Antibody variants against an immunity protein 35 domain

A tryptophan on a strand near the end of the chain marks this binding site, which also takes in a leucine-bearing helix and a glycine-rich loop. The target is an immunity protein 35 domain-containing protein from Micromonosporaceae, and the binder is an antibody Fv. Every structure and binding effect here is computed; none is measured.

Target: MTEDEARELMSRLLGTQNQIALHPFEFGWAAQEILSPEQRAQGMHVGQGVFIIDQDGVVTAHRSLPPRLIIEEYKAARQTGQTSGRQVWPTTEQPAT

Starting design: VH: EVQLVQSGAEVKKPGASVKVSCKASGYTSTPSNFHWVRQAPGQGLEWIGGITANLGSAFYRRKFQGRVTMTADTSTSTVYMELSSLRSEDTAVYYCARFPLAYDPFDYWGQGTLVTVSS VL: DVQVTQSPSSLSASVGDRVTITCRSSESVTTSDGRSNLSWYLHKPGKAPQLLIYEASTRFSGVPDRFSGSGSGTDFTLTISSLQPEDFATYYCQQSLTKPITFGQGTKVEIK

Modelled complex:
């Protein structure tokens, strides 16, 4: 996946024409939508943390912290086989029972 | 100001279908994720499913799988929920709600659409 | 599925009372980053539900500070510090960590 593909995925997933800041790292990108102060005051930032997009196009949602901190948490979890964040794309189906 | 405006009340017979619309307005950056929740008389809130409109991806709660279809018209910022093979227990107020993505709540809700299924 | 259970199912209270509603999930809804995927709504007959609290303790824009949320993991609390006339409604907790998204059965707060 290219950086332009990752940016386009995030723009479509969030349904936004705002800029998407991307921070590359060895497993993909950390992404953050850039909101105006007015948009923030209207509550548009609810759920707007940092997103990780991996090379396969899997997107996880994370806390609203500086992207470098989120990247470090993600890398640490991945090295131990653990999951960091919540997968928001592709959408997960209900588990079979 | 964010608004979700739903289509009007419907009365249907058992076995029919209903299609409810939900139009989003008041955004320049319209969120692409909409979910549907219903409340039957005297009952709590029940999640039905959702759609990621800009990616054309919908997902449904298992009990509605096969009876519900969610679609979107991104040119009009409108999403739709169609429920088929209606039964009396489908009588409820149907809400659309914005699910901004991530670990999100439903931050903005439509006014609700009463669907009455009676013979 | 993650089940979410509220207590009590109903209560009677007077204006000015402190009200506490609890919510328990069958599995943790708190992710390793410390965020709790638990929200609270107010619902009045004939009106749309209104978001009060998200991420367990964060008030949504415009929500009065008499509403507060707390908890983590599986146990959560909504507190109304001094009940007002407009607060008589049904309250729902909701988890958004996993699908299906699930709501508590509701807590009806009635005037005494």
């Amino acid at each position: 996946m290219t950086e332009d593909e990752a940016r386009e995925l995030m723009s479509r997933l969030l349904g936004t024409q705002n800029q998407i800041a991307l921070h590359p790292f060895e497993f993909g990108w950390a992404a953050q939508e850039i909101l105006s102060p007015e948009q923030r005051a209207q509550g548009m930032h609810v759920g707007q943390g940092v997103f990780i997009i991996d090379q396969d196009g899997v997107v996880t949602a994370h806390r609203s912290l500086p992207p470098r901190l989120i990247i470090e948490e993600y890398k640490a979890a991945r090295q131990t086989g653990q999951t960091s964040g919540r997968q928001v794309w592709p959408t997960t189906e209900q588990p079979a029972t | 100001e964010v608004q979700l405006v739903q289509s009007g009340a419907e009365v249907k017979k058992p076995g029919a279908s209903v299609k409810v619309s939900c139009k989003a307005s008041g955004y320049t950056s319209t969120p692409s994720n909409f979910h549907w929740v219903r409340q039957a008389p005297g009952q709590g809130l029940e999640w039905i499913g959702g759609i990621t409109a800009n990616l054309g991806s919908a997902f449904y709660r298992r009990k509605f799988q096969g009876r519900v279809t969610m679609t979107a018209d991104t040119s009009t910022s409108t999403v739709y929920m169609e429920l088929s093979s209606l039964r009396s227990e489908d009588t409820a107020v149907y809400y659309c709600a914005r699910f901004p993505l991530a670990y999100d709540p439903f931050d903005y809700w439509g006014q609700g659409t009463l669907v009455t299924v009676s013979s | 599925d993650v089940q979410v259970t509220q207590s009590p199912s109903s209560l009677s209270a007077s204006v000015g009372d402190r009200v506490t509603i609890t919510c328990r999930s069958s599995e943790s809804v708190t992710t390793s980053d410390g965020r709790s995927n638990l929200s609270w709504y107010l619902h009045k007959p004939g009106k749309a539900p209104q978001l009060l609290i998200y991420e367990a303790s964060t008030r949504f824009s415009g929500v009065p500070d008499r509403f507060s949320g707390s908890g983590s993991g599986t146990d959560f609390t909504l507190t109304i510090s001094s009940l007002q006339p407009e607060d008589f409604a049904t309250y729902y907790c909701q988890q958004s960590l996993t699908k299906p998204i699930t709501f508590g059965q509701g807590t009806k707060v009635e005037i005494k």

Numbering is sequential along each chain. Binder residues are marked VH or VL, and unmarked residues are the target's. Each variant is made from and compared with the template, the best design so far.

Problem. Do VH S to A at position 29, VH L to I at 55 and VL L to F at 97 reduce predicted affinity?

Solution. Yes, predicted affinity falls. In the template, VH S29 hydrogen-bonds to T16, VH L55 rests against R12, L13 and W89, and VL L97 meets R86. Alanine lacks the bonding hydroxyl, but the variant cannot be placed reliably, so the cause stays open.

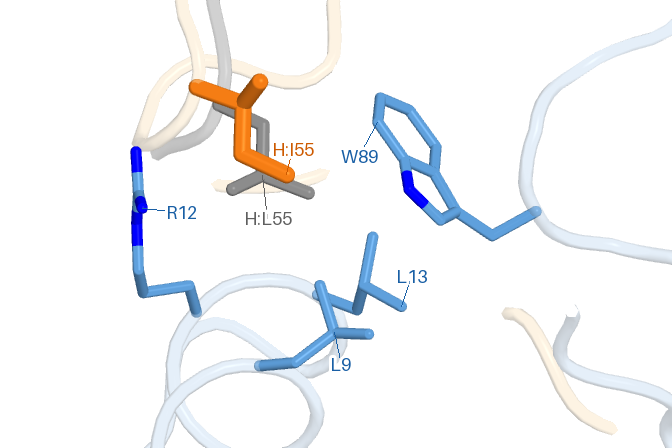
VH L to I at position 55 near R12, L13 and W89, with the old side chain gray, the new orange and target residues blue. Dashes in these pictures mark polar contacts in a single prediction; the text follows the consensus of the predictions, so the two can differ.

Problem. Briefly: what do VH S to H at position 29, N to K at 54 and D to V at 104 do to modelled binding?

Solution. They impair it in the model. VH N54, in CDR-H2, hydrogen-bonds to R12, whose positive charge might repel lysine. That is only an inference, since the new arrangement is uncertain.

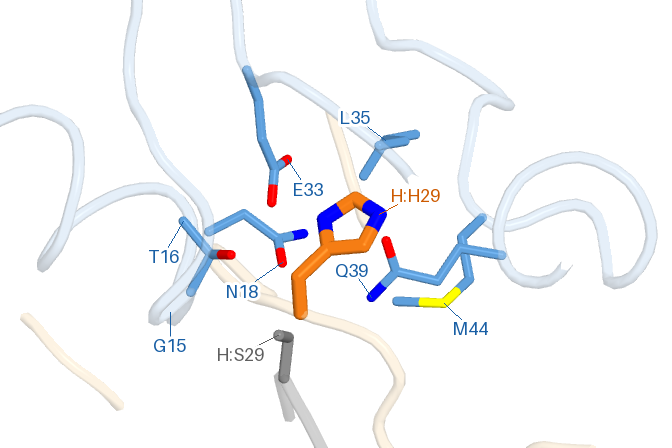
VH S to H at position 29, overlaid on the template's pose near G15 and T16.

Problem. Do VH N to S at position 54, VH F to H at 59 and VL P to A at 100 weaken the predicted interaction?

Solution. Yes, it is predicted to weaken. Serine may fall short of R12, while VH F59 only grazes T91 and VL P100 has no lasting contact. No dependable structure separates these effects.

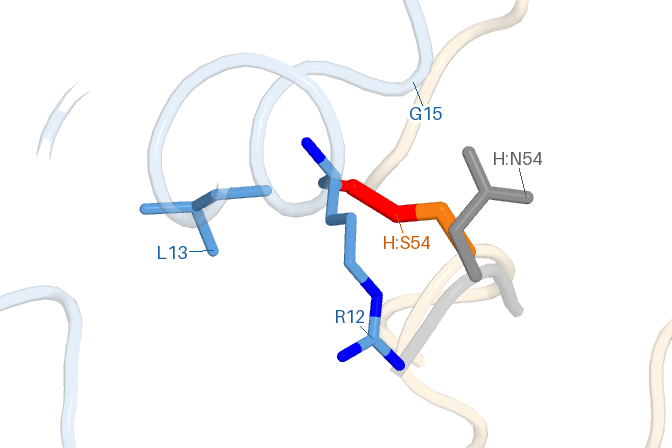
VH N to S at position 54 near R12, L13 and G15.

Problem. Does VH D to Q at position 107 reduce computed affinity?

Solution. Yes, computed affinity drops. VH D107, in CDR-H3, merely brushes G43 and V46, and the variant's placement is unresolved. The contacts do not explain the loss.

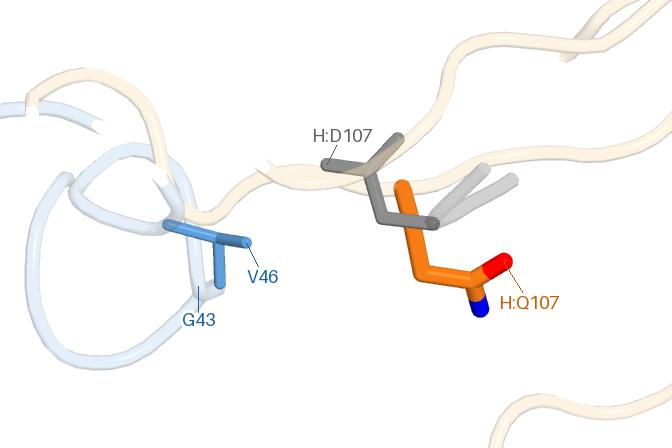
VH D to Q at position 107, overlaid on the template's pose near G43 and V46.

Problem. Briefly: how do VH T to Y at position 52 and VL K to L at 99 affect predicted binding?

Solution. They improve predicted binding, and both enter the template. VH T52 touches only W89, whereas tyrosine spans L13, W89 and T91 and hydrogen-bonds to the V88 backbone. Its long ring and polar tip plausibly suit this nonpolar patch beside a strand. VL L99 reaches T91, where lysine made no steady contact, so either mutation may contribute.

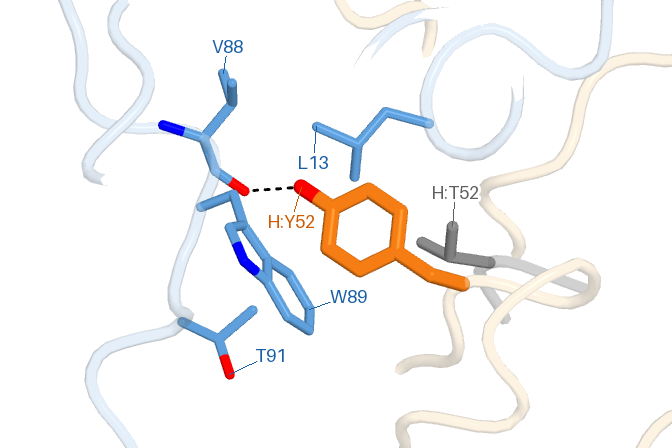
VH T to Y at position 52 near L13, V88, W89 and T91.

Problem. Do VH N to I at position 54, VH F to Q at 99 and VL L to Q at 99 weaken the modelled interaction?

Solution. Yes, the modelled interaction weakens greatly. In the template these residues meet R12, R86 and T91, respectively. The glutamines may give up useful nonpolar packing, though no trustworthy pose confirms this.

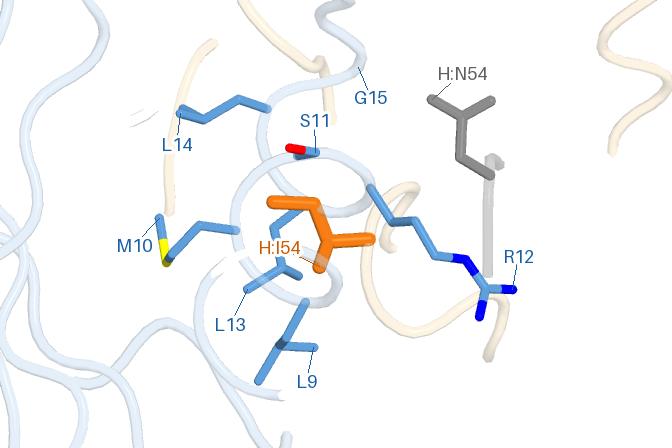
VH N to I at position 54, overlaid on the template's pose near R12, L13 and G15.

Problem. Do VH S to H at position 29, S to M at 32 and L to D at 101 reduce expected affinity?

Solution. Yes, expected affinity falls sharply. VH L101 nestles among L13, L14, F51 and V88, where burying a charge should be costly. Both serines also hydrogen-bond to target backbone. With the new geometry uncertain, no single mutation takes the blame.

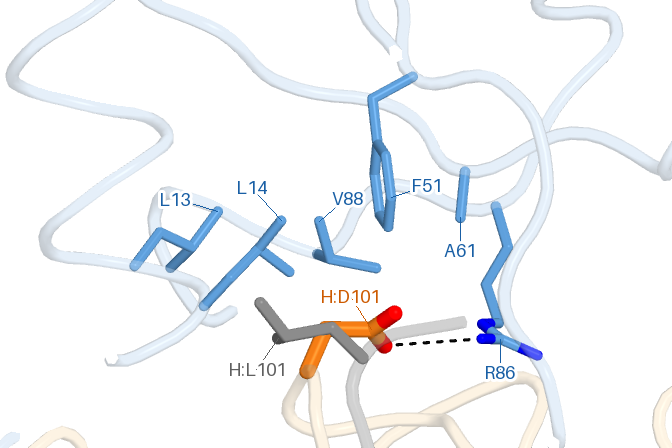
VH L to D at position 101 near L13, L14, F51 and V88.

Problem. Briefly: what do VH T to M at position 28, N to F at 54 and D to Y at 104 do to computed binding?

Solution. They improve computed binding, and all join the template. VH M28 settles against M44, which threonine only skimmed. VH F54 keeps the backbone hydrogen bond to R12 and also covers G15. VH Y104 lies on V46 and G47, whereas aspartate just grazed R86. Added nonpolar contact may explain the gain, but the credit cannot be divided.

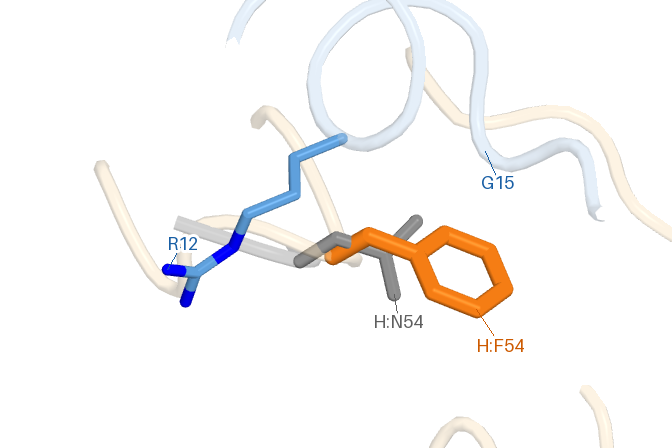
VH N to F at position 54 near R12 and G15.

Problem. Do VH L to T at position 55, S to A at 57 and Y to N at 103 weaken the predicted interaction?

Solution. Yes, the predicted loss is large. VH L55 and VH S57 both touch W89, and VH Y103 lies against G47. Smaller replacements probably cover these surfaces poorly, although their contacts cannot be assigned.

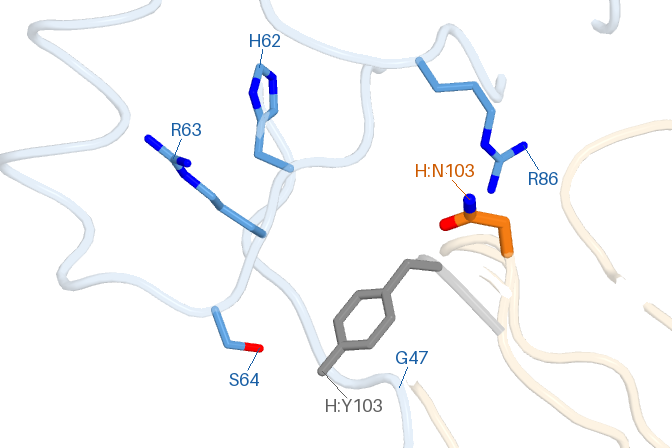
VH Y to N at position 103 near G47, H62 and R63.

Problem. Do VH Y to H at position 27 and F to T at 54 reduce modelled affinity?

Solution. Yes, modelled affinity declines. VH H27 trades tyrosine's packing against M44 for contact and a hydrogen bond with Q42. VH T54 still touches R12 but loses its backbone bond there and its contact with G15. The new polar contact apparently fails to compensate.

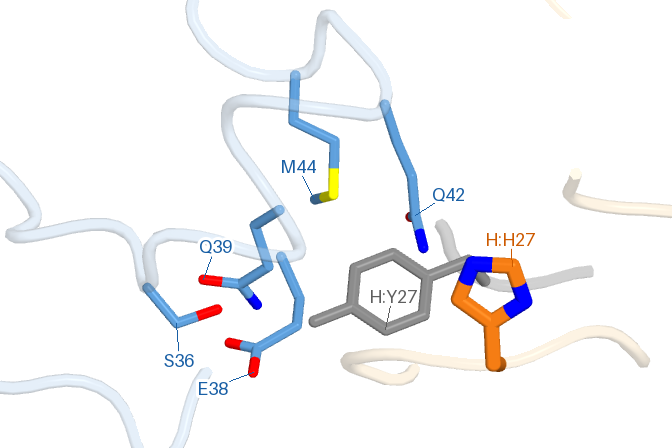
VH Y to H at position 27 near Q42 and M44.

Problem. Briefly: how do VH S to Y at position 32 and F to Y at 54 affect expected binding?

Solution. They are expected to impair it. VH S32, in CDR-H1, hydrogen-bonds to the backbone of L13 and L14, while tyrosine finds no stable contact, perhaps for lack of room. VH Y54 still covers R12 and G15 but loses the backbone bond.

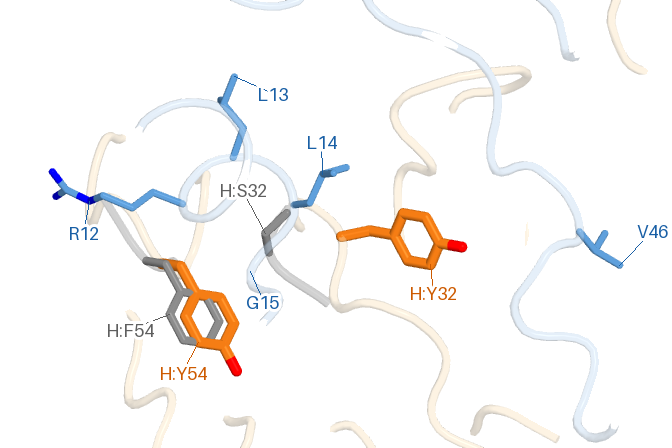
VH S to Y at position 32 and F to Y at 54 near R12, L13, L14 and G15.

Problem. Do VH Y to I at position 52, VL D to K at 33 and VL L to K at 97 weaken the computed interaction?

Solution. Yes, the computed interaction becomes much weaker. No reliable pose emerges, but isoleucine lacks tyrosine's reach and hydroxyl, and VL K97 could repel R86. Any relief of the repulsion between VL D33 and E73 seems outweighed.

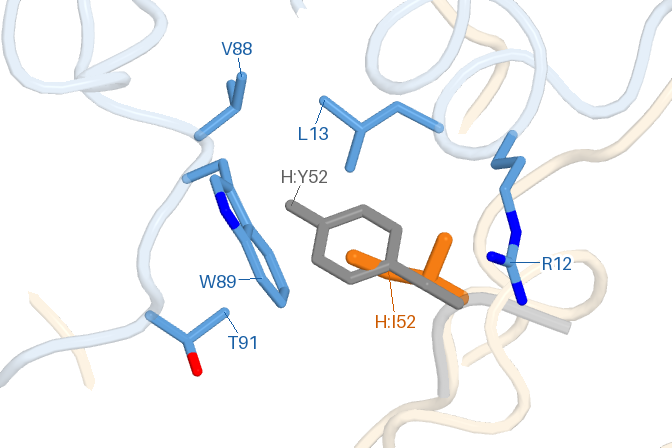
VH Y to I at position 52, overlaid on the template's pose near L13, V88 and W89.

Problem. Does VH Y to G at position 104 reduce predicted affinity?

Solution. No, it raises predicted affinity, and glycine enters the template. The ring's contacts with V46 and G47 vanish, and glycine scarcely reaches R86. Elsewhere VL L99 gains contact with E93, while VL D1 comes near that like charge. These contacts do not clearly explain the gain; glycine may let CDR-H3 settle more comfortably. A mutation carried in with a successful group can still be bettered.

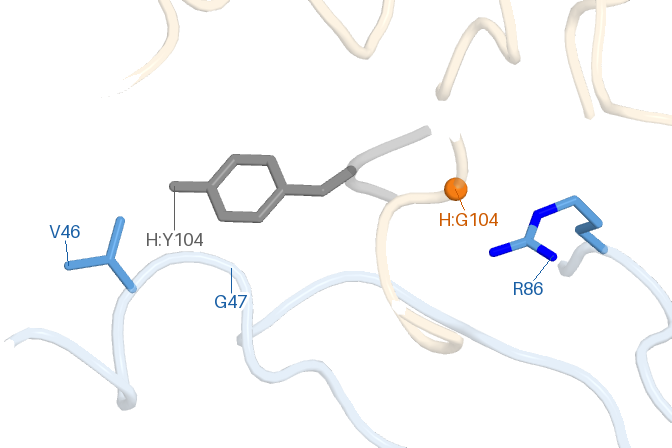
VH Y to G at position 104 near V46, G47 and R86.

Problem. Briefly: VH L to Y at position 101 and modelled binding?

Solution. It severely impairs modelled binding. Tyrosine touches L13, L14, F51 and V88 just as leucine does, but neighbouring VH A102 loses its backbone hydrogen bond to R86. The pocket probably accommodates a larger, more polar side chain poorly, even with the same partners in reach.

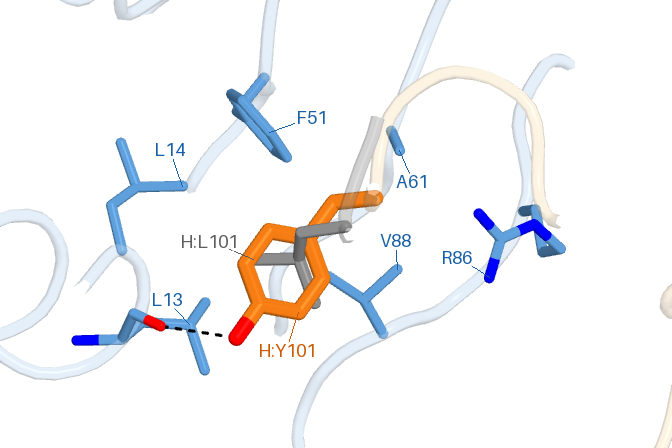
VH L to Y at position 101 near L13, L14, F51, R86 and V88.

Problem. Do VH S to F at position 32, VH L to I at 55 and VL L to Y at 97 weaken the expected interaction?

Solution. Yes, it is expected to weaken greatly. The binder shifts, VH F32 forfeits serine's bonds to L13 and L14, and VH I55 loses touch with R12. VL Y97 exchanges packing against R86 for a backbone hydrogen bond. New CDR-H3 contacts with V46, G47 and A61 apparently cannot make up the difference.

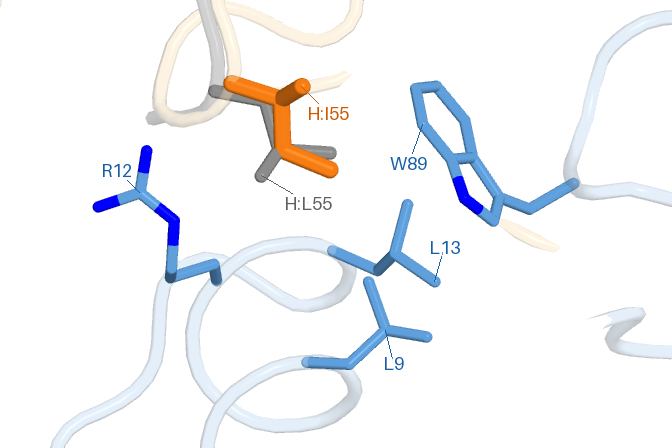
VH L to I at position 55 near R12, L13 and W89.

Problem. Do VH S to D at position 32 and F to L at 99 reduce computed affinity?

Solution. Yes, computed affinity drops steeply. Charged aspartate cannot donate hydrogen bonds as serine does, and VH D32 hardly meets L13 and L14. VH position 99 only brushes R86 with either residue. Losing serine is the likelier cause, though it is not tested alone.

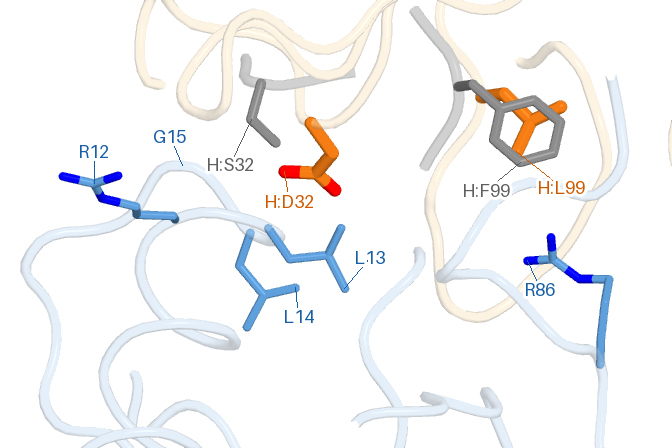
VH S to D at position 32 and F to L at 99, with L13, L14 and R86.

The best design carries VH M28, VH Y52, VH F54, VH G104 and VL L99. It is predicted to bind far better than the start, with moderate confidence in its modelled interface.

Final design: VH: EVQLVQSGAEVKKPGASVKVSCKASGYMSTPSNFHWVRQAPGQGLEWIGGIYAFLGSAFYRRKFQGRVTMTADTSTSTVYMELSSLRSEDTAVYYCARFPLAYGPFDYWGQGTLVTVSS VL: DVQVTQSPSSLSASVGDRVTITCRSSESVTTSDGRSNLSWYLHKPGKAPQLLIYEASTRFSGVPDRFSGSGSGTDFTLTISSLQPEDFATYYCQQSLTLPITFGQGTKVEIK

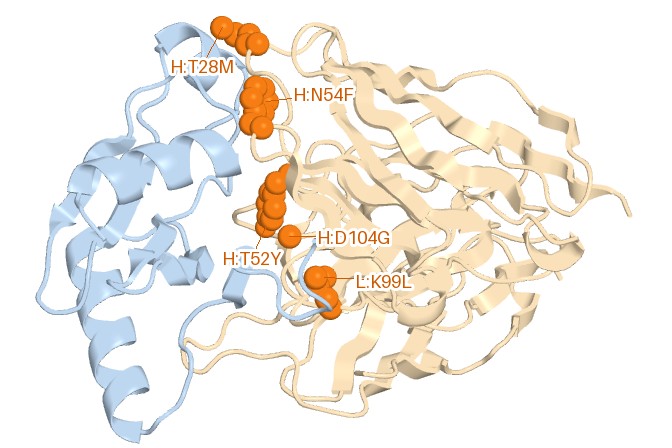
The final complex, with the target pale blue, the binder pale orange and side chains that differ from the start as orange spheres.

The predictions favor a binder that covers the nonpolar surface around L13 and W89 while hydrogen-bonding to nearby backbone. That means leucine at VH 101 in the pocket by F51, tyrosine at VH 52 reaching V88, phenylalanine at VH 54 over R12 and G15, leucine at VH 55, and a small donor, serine, at VH 32. Leucines at VL 97 and 99 extend the interface to R86 and T91.

Single mutations support leucine over tyrosine at VH 101, glycine over tyrosine at VH 104 and aspartate over glutamine at VH 107; the other preferences rest on grouped mutations. The predictions argue against added bulk or charge at VH 32 and 101, and against trimming the side chains at VH 52, 54, 55 and 103.